Swapping residues in a minibinder against a Luteimonas pili assembly chaperone

The target is a pili assembly chaperone N-terminal domain-containing protein from an unclassified Luteimonas.

Target sequence: MPPLPGRLPPFAHVRRWLLAAGLALATTAAPAANSLLIWPVNPTIRHGEQATALWIENQGRTTAHLQLRVFEWHQVDGEDDYRPQQDVVGSPPMTRIAPGQRQLVRLTRTTPTPVARELAYRIVVDEIPVQAAEEAPAGTPVGVRFQFRYSIPLFVRGEAAGRDGPQLAWELQQRDSGTFLVVHNRGPRHARLTGLGFRRPGGAHVPLENAQLGYVLAGSFARWPLANATQADGALEAHVDDHRRTRTIPPVQAPGR

Starting binder: MEVELRFSVDEDEIIIEVDADLLSSGSRNLMVKFRAGETEIEIKRRDGNPRLEARLKDKNKFEIIIEIEDDQVKVEIIPFRRRRR

Modelled complex:
């Protein structure tokens, strides 16, 4: 008959110590060849300011060779559009970051005049392909190479964007290619939406699979395809920016008549 | 923040765009299968795991880590082991 000690399961205590020893041995995993740490993820030039900064740290074992460019970001017919521009300069435009080192990237406006409306940009950080001929071992899978690109939003805040938030409204749009959900933003500040989807009366919120994350820039609109119009049943909800609770996005008001 | 992975397989290039916020939240499954000639690439993720596993036909694999913590993004690839002999 097994005793009913219940008080001291020594086997469990010994097992936990053995696991701890095993975990210590398992921590000798191979080091990463590529490893970058980038911050902040949401750089912003405040209204009246001329610059902001981004840091890139190389936590890997090889020198990182990077190119930096800044593009103007628009939403044209509900889709993202990126354009060359000269209003914000990223410095340095190219950099080499040795293992364990970090690089400050400065994003600087070229004009002193504050903007009236929020402007949007993308900071694009590309890995430049550099071949160390003697570093490529035999047995490397032929023809497979990895390159990373980072596309980081950069906002230049307008005057009203410091006080007023996004003003969102949705509608459906029918096209030859199908039904689309359109979200307009008439406010002076962009909105970052997560978990965009509909809630039927008394039902659960059902996020749209193709709209898990999206931006609606100030004064713009964005669109997402729907499988069918019946997905747009109920109230449209999303997390807006960093708010933990979902918000209801109202439909556009129908014209009178 | 978006992180774009570019794969070059022979002469074909594949671009996979990943939103770091969604990967860190664990709210999205990501599965990509691709074939270029004899090479098959599979990239997959489980919910709640910030790591992507890339598999190649010849048993070689990578771990790809894209995660956000606080206001920092970490992007890491653990590549094929290099042989030095």
């Amino acid at each position: 008959m097994p005793p009913l000690p219940g008080r001291l399961p020594p086997f469990a205590h010994v097992r936990r110590w053995l696991l701890a020893a095993g975990l210590a041995l398992a921590t000798t995993a191979a080091p990463a060849a590529n490893s970058l740490l980038i911050w902040p993820v949401n750089p912003t030039i405040r209204h009246g300011e001329q610059a902001t900064a981004l840091w890139i740290e190389n936590q890997g074992r090889t020198t990182a060779h990077l190119q930096l460019r800044v593009f103007e970001w628009h939403q044209v017919d509900g889709e993202d559009d990126y354009r060359p521009q000269q209003d914000v300069v990223g410095s340095p435009p190219m950099t080499r970051i040795a293992p364990g080192q970090r690089q400050l990237v400065r994003l600087t406006r070229t004009t002193p005049t504050p903007v009236a409306r929020e402007l949007a940009y993308r900071i694009v950080v590309d890995e430049i392909p550099v071949q160390a001929a003697e570093e490529a071992p035999a047995g490397t899978p032929v023809g497979v190479r990895f390159q990373f690109r980072y596309s980081i939003p950069l906002f230049v805040r307008g005057e009203a964007a410091g006080r007023d938030g996004p003003q969102l409204a949705w509608e459906l749009q029918q096209r030859d290619s199908g039904t689309f959900l359109v979200v307009h933003n008439r406010g002076p500040r962009h909105a970052r939406l997560t978990g965009l989807g509909f809630r039927r009366p008394g039902g659960a919120h059902v996020p749209l699979e193709n709209a898990q994350l999206g931006y609606v820039l100030a004064g713009s609109f964005a669109r997402w395809p729907l499988a069918n119009a019946t997905q747009a049943d109920g109230a449209l909800e999303a997390h807006v920016d960093d708010h933990r609770r979902t918000r209801t996005i109202p439909p556009v008001q129908a014209p009178g008549r | 923040m978006e992180v774009e992975l570019r794969f070059s397989v022979d002469e074909d290039e594949i671009i996979i765009e990943v939103d770091a916020d969604l990967l860190s939240s664990g709210s999205r499954n990501l599965m990509v299968k691709f074939r270029a000639g004899e090479t098959e690439i599979e990239i997959k993720r489980r919910d709640g795991n910030p790591r992507l596993e890339a598999r190649l036909k010849d048993k070689n694999k990578f771990e790809i880590i894209i995660e956000i913590e606080d206001d920092q993004v970490k992007v890491e690839i653990i590549p094929f082991r290099r042989r030095r002999r």

All structures and binding effects described here are inferred by computation, not observed in experiments.

Step 1. E2P, E4A and F62Y go into the starting design, our first template, and the predicted effect is negative. The variant cannot be placed reliably. In the template's first strand, Glu2 and Glu4 form salt bridges with the target's Arg122 and Arg149, while binder Phe62 meets target Phe146. Losing both charges could matter, as could proline's inability to donate a backbone hydrogen bond.

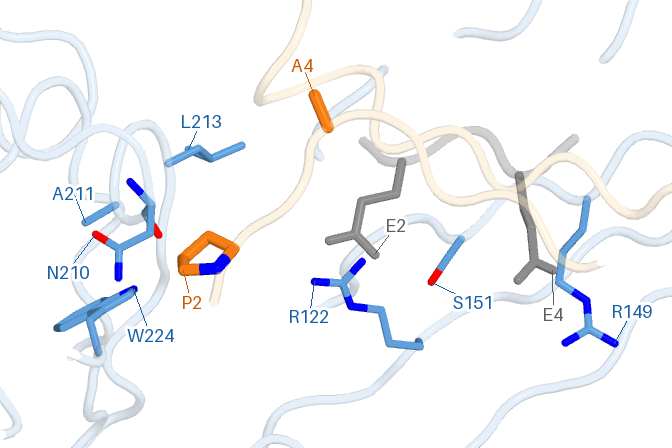
E2P and E4A near target Arg122, Arg149 and Ser151, with old side chains gray, new ones orange and target residues blue. The close-ups each come from a single predicted structure, whose polar contacts are dashed; the discussion ignores those that don't recur across predictions.

Step 2. A54V with I77T is predicted to be tolerated, and the template stays. Position 54 makes no lasting target contact either way. In the binder's seventh strand, the smaller Thr77 loses the target's Phe148 but keeps Phe146, and its backbone now bonds to Ala33 as well as Asn34, perhaps an even trade.

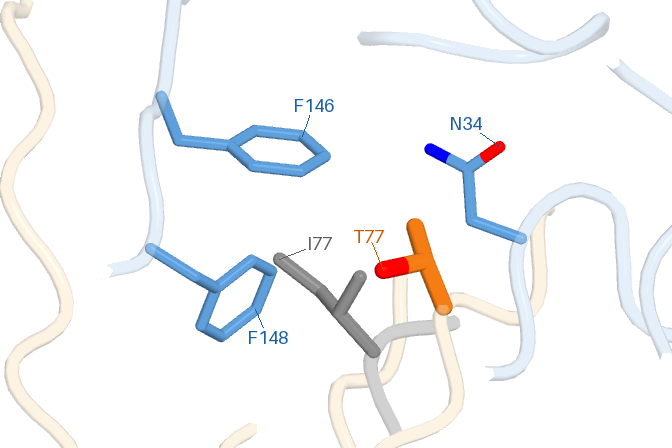
I77T beside target Asn34, Phe146 and Phe148.

Step 3. For F80L, the predicted effect is neutral. Neither side chain at this loop position engages the target steadily. The binder shifts and picks up contacts with the target's Arg145 and Ala33, but the swap is not kept.

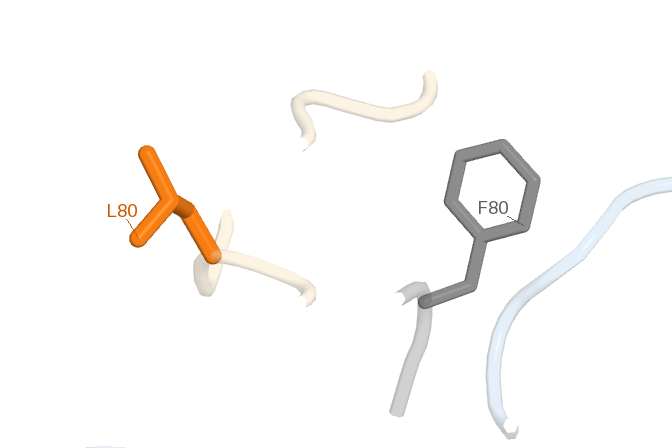
F80L, with no target residue close enough to draw.

Step 4. Together, S8F, D21E and I77T are predicted to be advantageous and give a new template. Phe8 keeps serine's backbone bond to the target's Arg145 and adds side-chain contact with Arg145 and Gln147. In the binder's helix, the longer Glu21 retains the salt bridge to target Arg192 and also rests against it. Thr77 again gives up target Phe148. The added packing at 8 and 21 plausibly helps, though neither is tested alone.

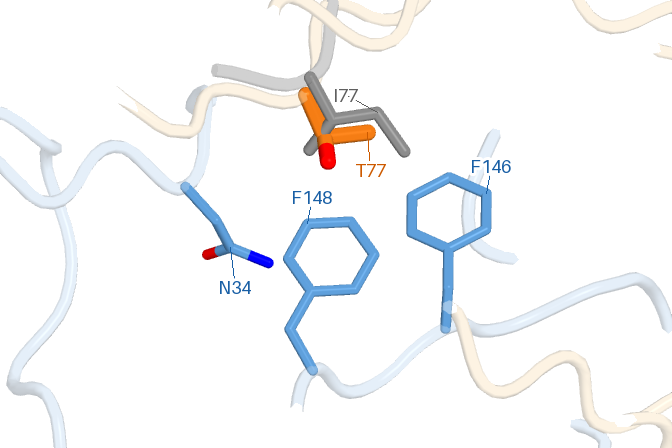
I77T with target Asn34, Phe146 and Phe148.

Step 5. E76R is predicted to be damaging, and it leaves no dependable bound structure. The template's Glu76, in the seventh strand, lies against the target's Ser35 and hydrogen-bonds to it. A longer, positive side chain probably cannot reproduce that fit.

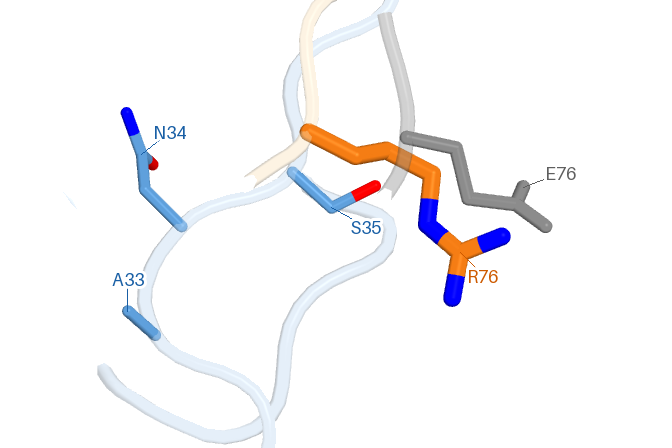
E76R near target Ala33, Asn34 and Ser35.

Step 6. With F7I and Q72K, the predicted effect is positive, and both are carried forward. Ile7 touches the target's Phe146 as phenylalanine did, and Lys72 takes over glutamine's place against Leu37 and Trp39. Elsewhere, binder Asn60 gains target Pro141, and Thr77 reaches target Phe148 while Ile64 loses it. Since the swapped positions keep their partners, the benefit may come from this resettling.

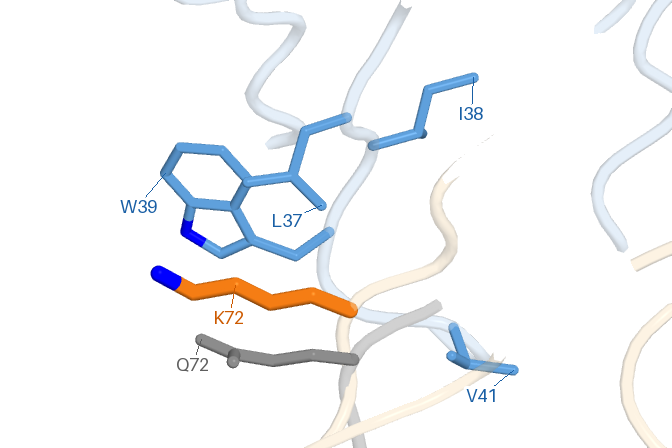
Q72K alongside target Leu37, Ile38 and Trp39.

Step 7. The predicted effect of S25Y is strongly negative. Ser25, in the helix, has no regular partner, whereas tyrosine reaches the target's Thr194. The binder moves: its first strand gains hydrophobic contacts, but Asn60 loses target Pro141 and Thr77 loses target Phe146. The bulky ring may buy its new contact at the expense of the wider fit.

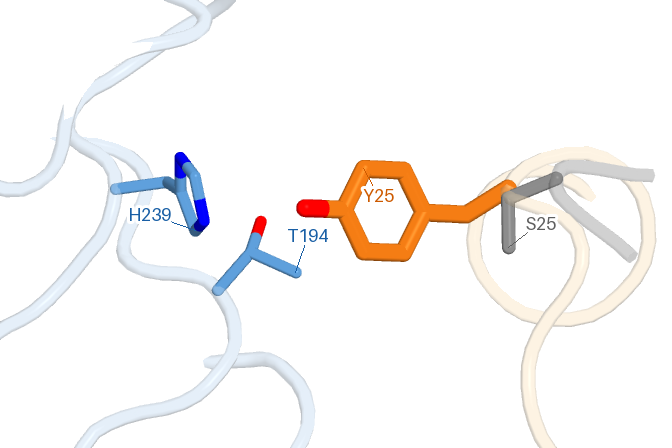
S25Y near target Thr194 and His239.

Step 8. E21T, I78K and P79N are jointly predicted to be damaging. Short, neutral Thr21 only grazes the target's Arg192, so the salt bridge is gone. Lys78 merely brushes target Ala32, where isoleucine sat snugly, and Asn79 is as loosely engaged as proline was. Binder Leu56 and Asn60 also let go of target Pro141. Any of these losses could outweigh the hydrophobic contacts gained elsewhere.

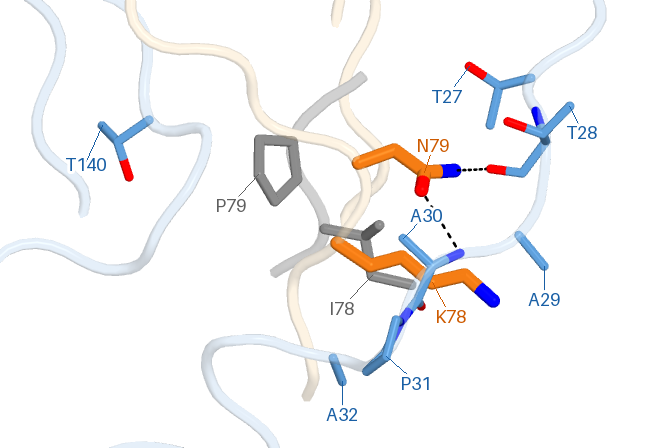
I78K and P79N by target Ala29, Ala30, Pro31, Ala32 and Thr140.

Step 9. Pairing V3I with V73E is predicted to be severely damaging, and no trustworthy complex emerges. The template's Val3 leans on the target's Tyr150, while Val73 bonds to the backbone of Ile38 and nestles against Val41. Isoleucine is a mild change, so a charge at hydrophobic position 73 is the likelier cause.

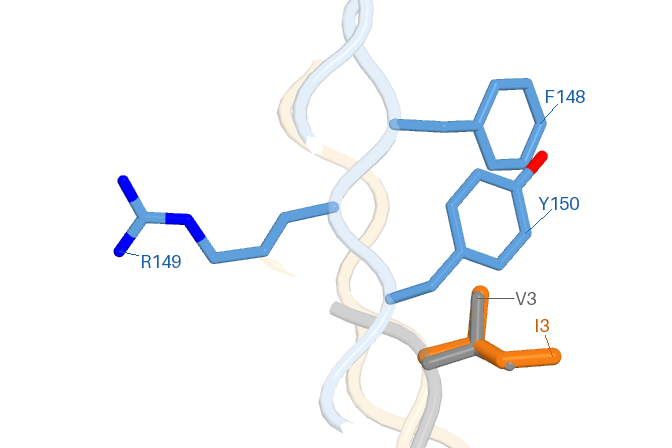
V3I next to target Phe148, Arg149 and Tyr150.

Step 10. V3I returns with E38N and K74R, for a positive predicted effect and a new template. Ile3 keeps the target's Tyr150, and the binder's loop position 38 stays out of steady contact. Arg74 settles against target Leu37, which lysine only skimmed, and binder Ile64 regains target Phe148. These gains may help, although contacts with the target's Arg149, Gln147 and Pro141 thin out.

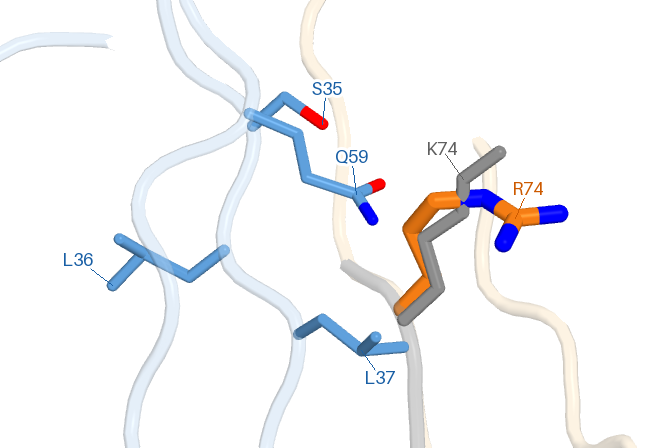
K74R among target Ser35, Leu36, Leu37 and Gln59.

Step 11. P79V is predicted to be advantageous and joins the template. At the end of the seventh strand, proline touches the target's Gly139, whereas valine lies against Thr140 and Pro141, and binder Lys61 now reaches Pro141 too. A branched, strand-friendly residue seems to suit this target loop, even though binder Arg74 and Thr77 shed some contacts.

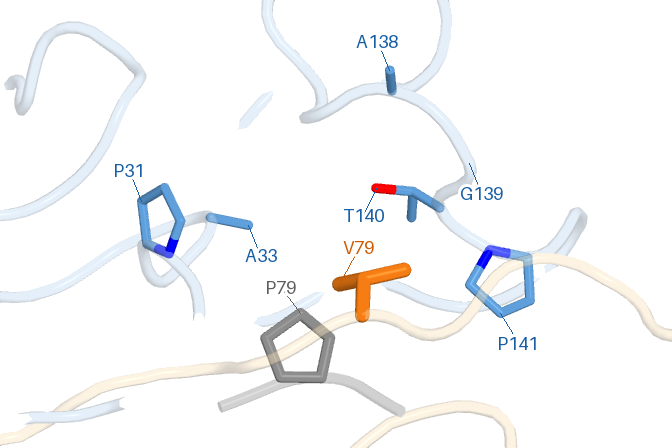
P79V beside target Gly139, Thr140 and Pro141.

Step 12. For A54V plus D71Q, the predicted effect is positive, so the template takes both. Val54 still has no steady target partner. Gln71, in the loop before the seventh strand, keeps aspartate's backbone bond to the target's Val41 but loses its contact with Pro40. The binder shifts, and the contacts do not explain the gain.

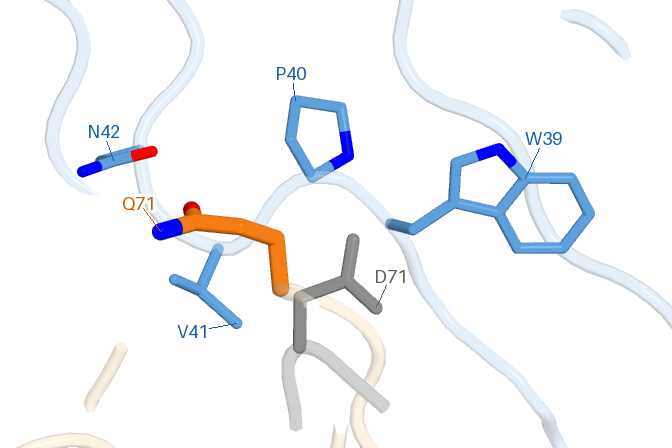
D71Q near target Trp39, Pro40, Val41 and Asn42.

Step 13. N29K, R51Q and E76D have a strongly negative predicted effect, with no reliable placement of the binder. In the template, loop residue Asn29 touches the target's Gln212, Arg51 has no regular partner, and Glu76 covers target Ala32 and Ser35. Aspartate keeps the charge but may be too short, though the other swaps could be responsible.

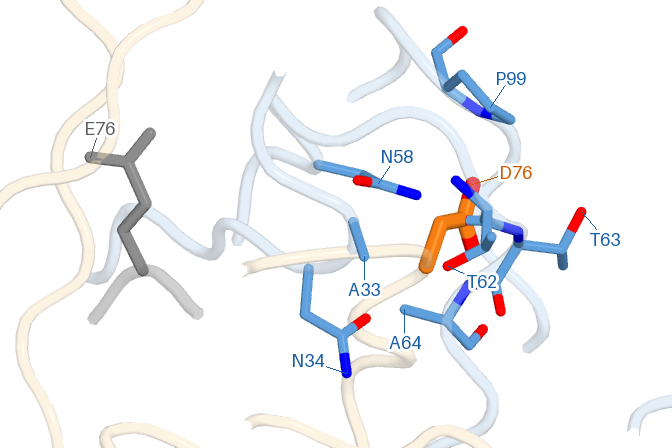
E76D with target Ala33, Asn34 and Asn58.

Step 14. Combining N60E and K72G is predicted to be highly damaging, and the bound arrangement becomes uncertain. Loop residue Asn60 has no steady contact by now, but Lys72 lies across the target's Leu37 and Trp39. Glycine removes that side chain and tends to loosen a strand, making it the more plausible cause.

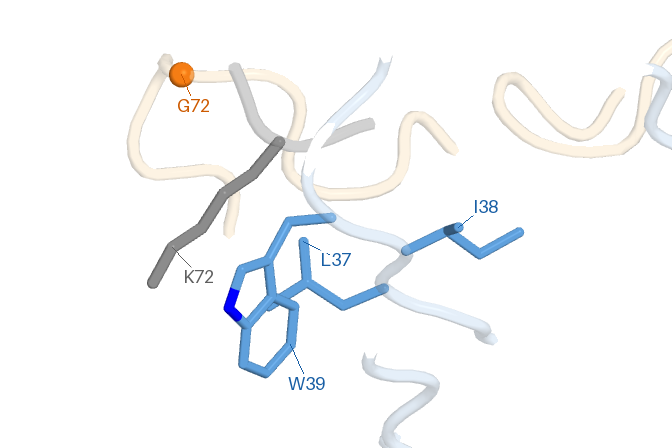
K72G beside target Leu37, Ile38 and Trp39.

Step 15. E4D carries a large negative predicted effect. Asp4 keeps the backbone bond to the target's Arg149 and even touches Phe11, but the binder shifts and its Leu22 loses target Thr194. Aspartate generally suits strands less well than glutamate, which may contribute, since the contacts alone hardly account for so large a drop.

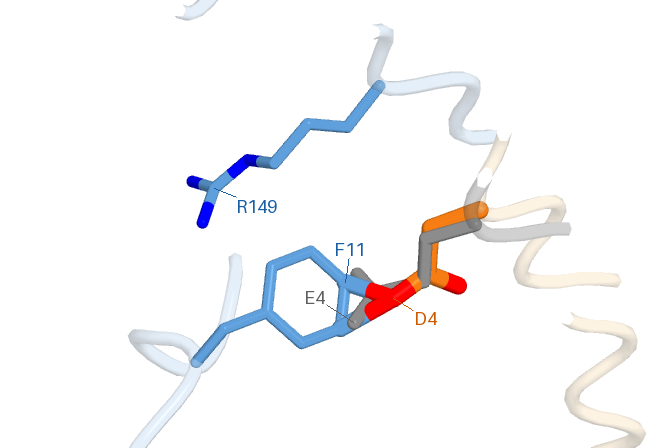
E4D near target Phe11 and Arg149.

Step 16. On its own, V73E is predicted to be severely damaging, again without a credible complex. Val73 pairs with the backbone of the target's Ile38 and sits against Val41, where a carboxylate would probably be buried unfavorably. This supports glutamate as the cause of the drop in step 9.

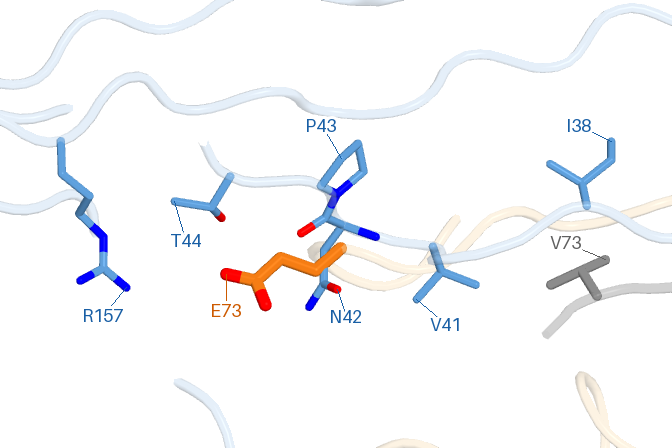
V73E among target Ile38, Val41, Asn42 and Pro43.

The best design is the template from step 12, which is predicted to be far better than the start and has a confidently modelled interface. It carries V3I, F7I, S8F, D21E, E38N, A54V, D71Q, Q72K, K74R, I77T and P79V.

Final binder: MEIELRIFVDEDEIIIEVDAELLSSGSRNLMVKFRAGNTEIEIKRRDGNPRLEVRLKDKNKFEIIIEIEDQKVRVETIVFRRRRR

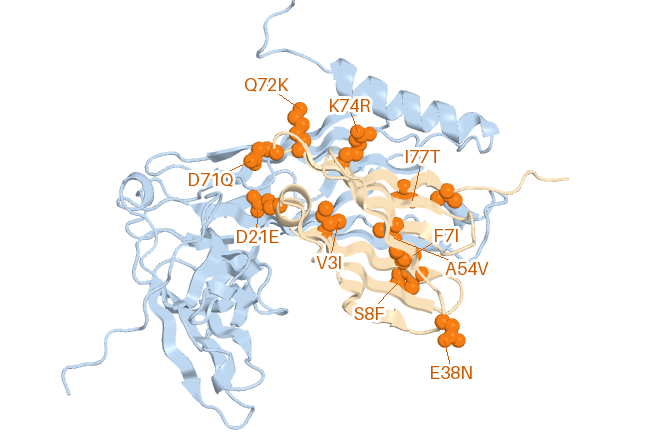
The final complex, with the target pale blue, the binder pale orange and side chains that differ from the start as orange spheres.

For this target, the predictions favor a binder that pairs backbones along two stretches: binder positions 2 to 10 with the target's Gly143 to Ser151, and positions 71 to 77 with its Ala33 to Val41. Hydrophobic side chains at binder positions 3, 5, 7, 62, 64 and 75 cover the target's Phe146, Phe148 and Tyr150, with a small branched residue sufficient at 77.

Around that core, the favored binder has valine at 73 against target Val41, a long side chain at 72 across Leu37 and Trp39, and valine at 79 by Pro141. It keeps glutamate at 4 and 76, and an acid at 21 for the target's Arg192. Phe8 and Arg74 add packing, though each arrives with other swaps.

The predictions argue against glutamate at 73, tyrosine at 25, aspartate at 4 and arginine at 76. Less certainly, since they appear only in combinations, they also discourage proline at 2, glycine at 72, aspartate at 76 and losing the acid at 21.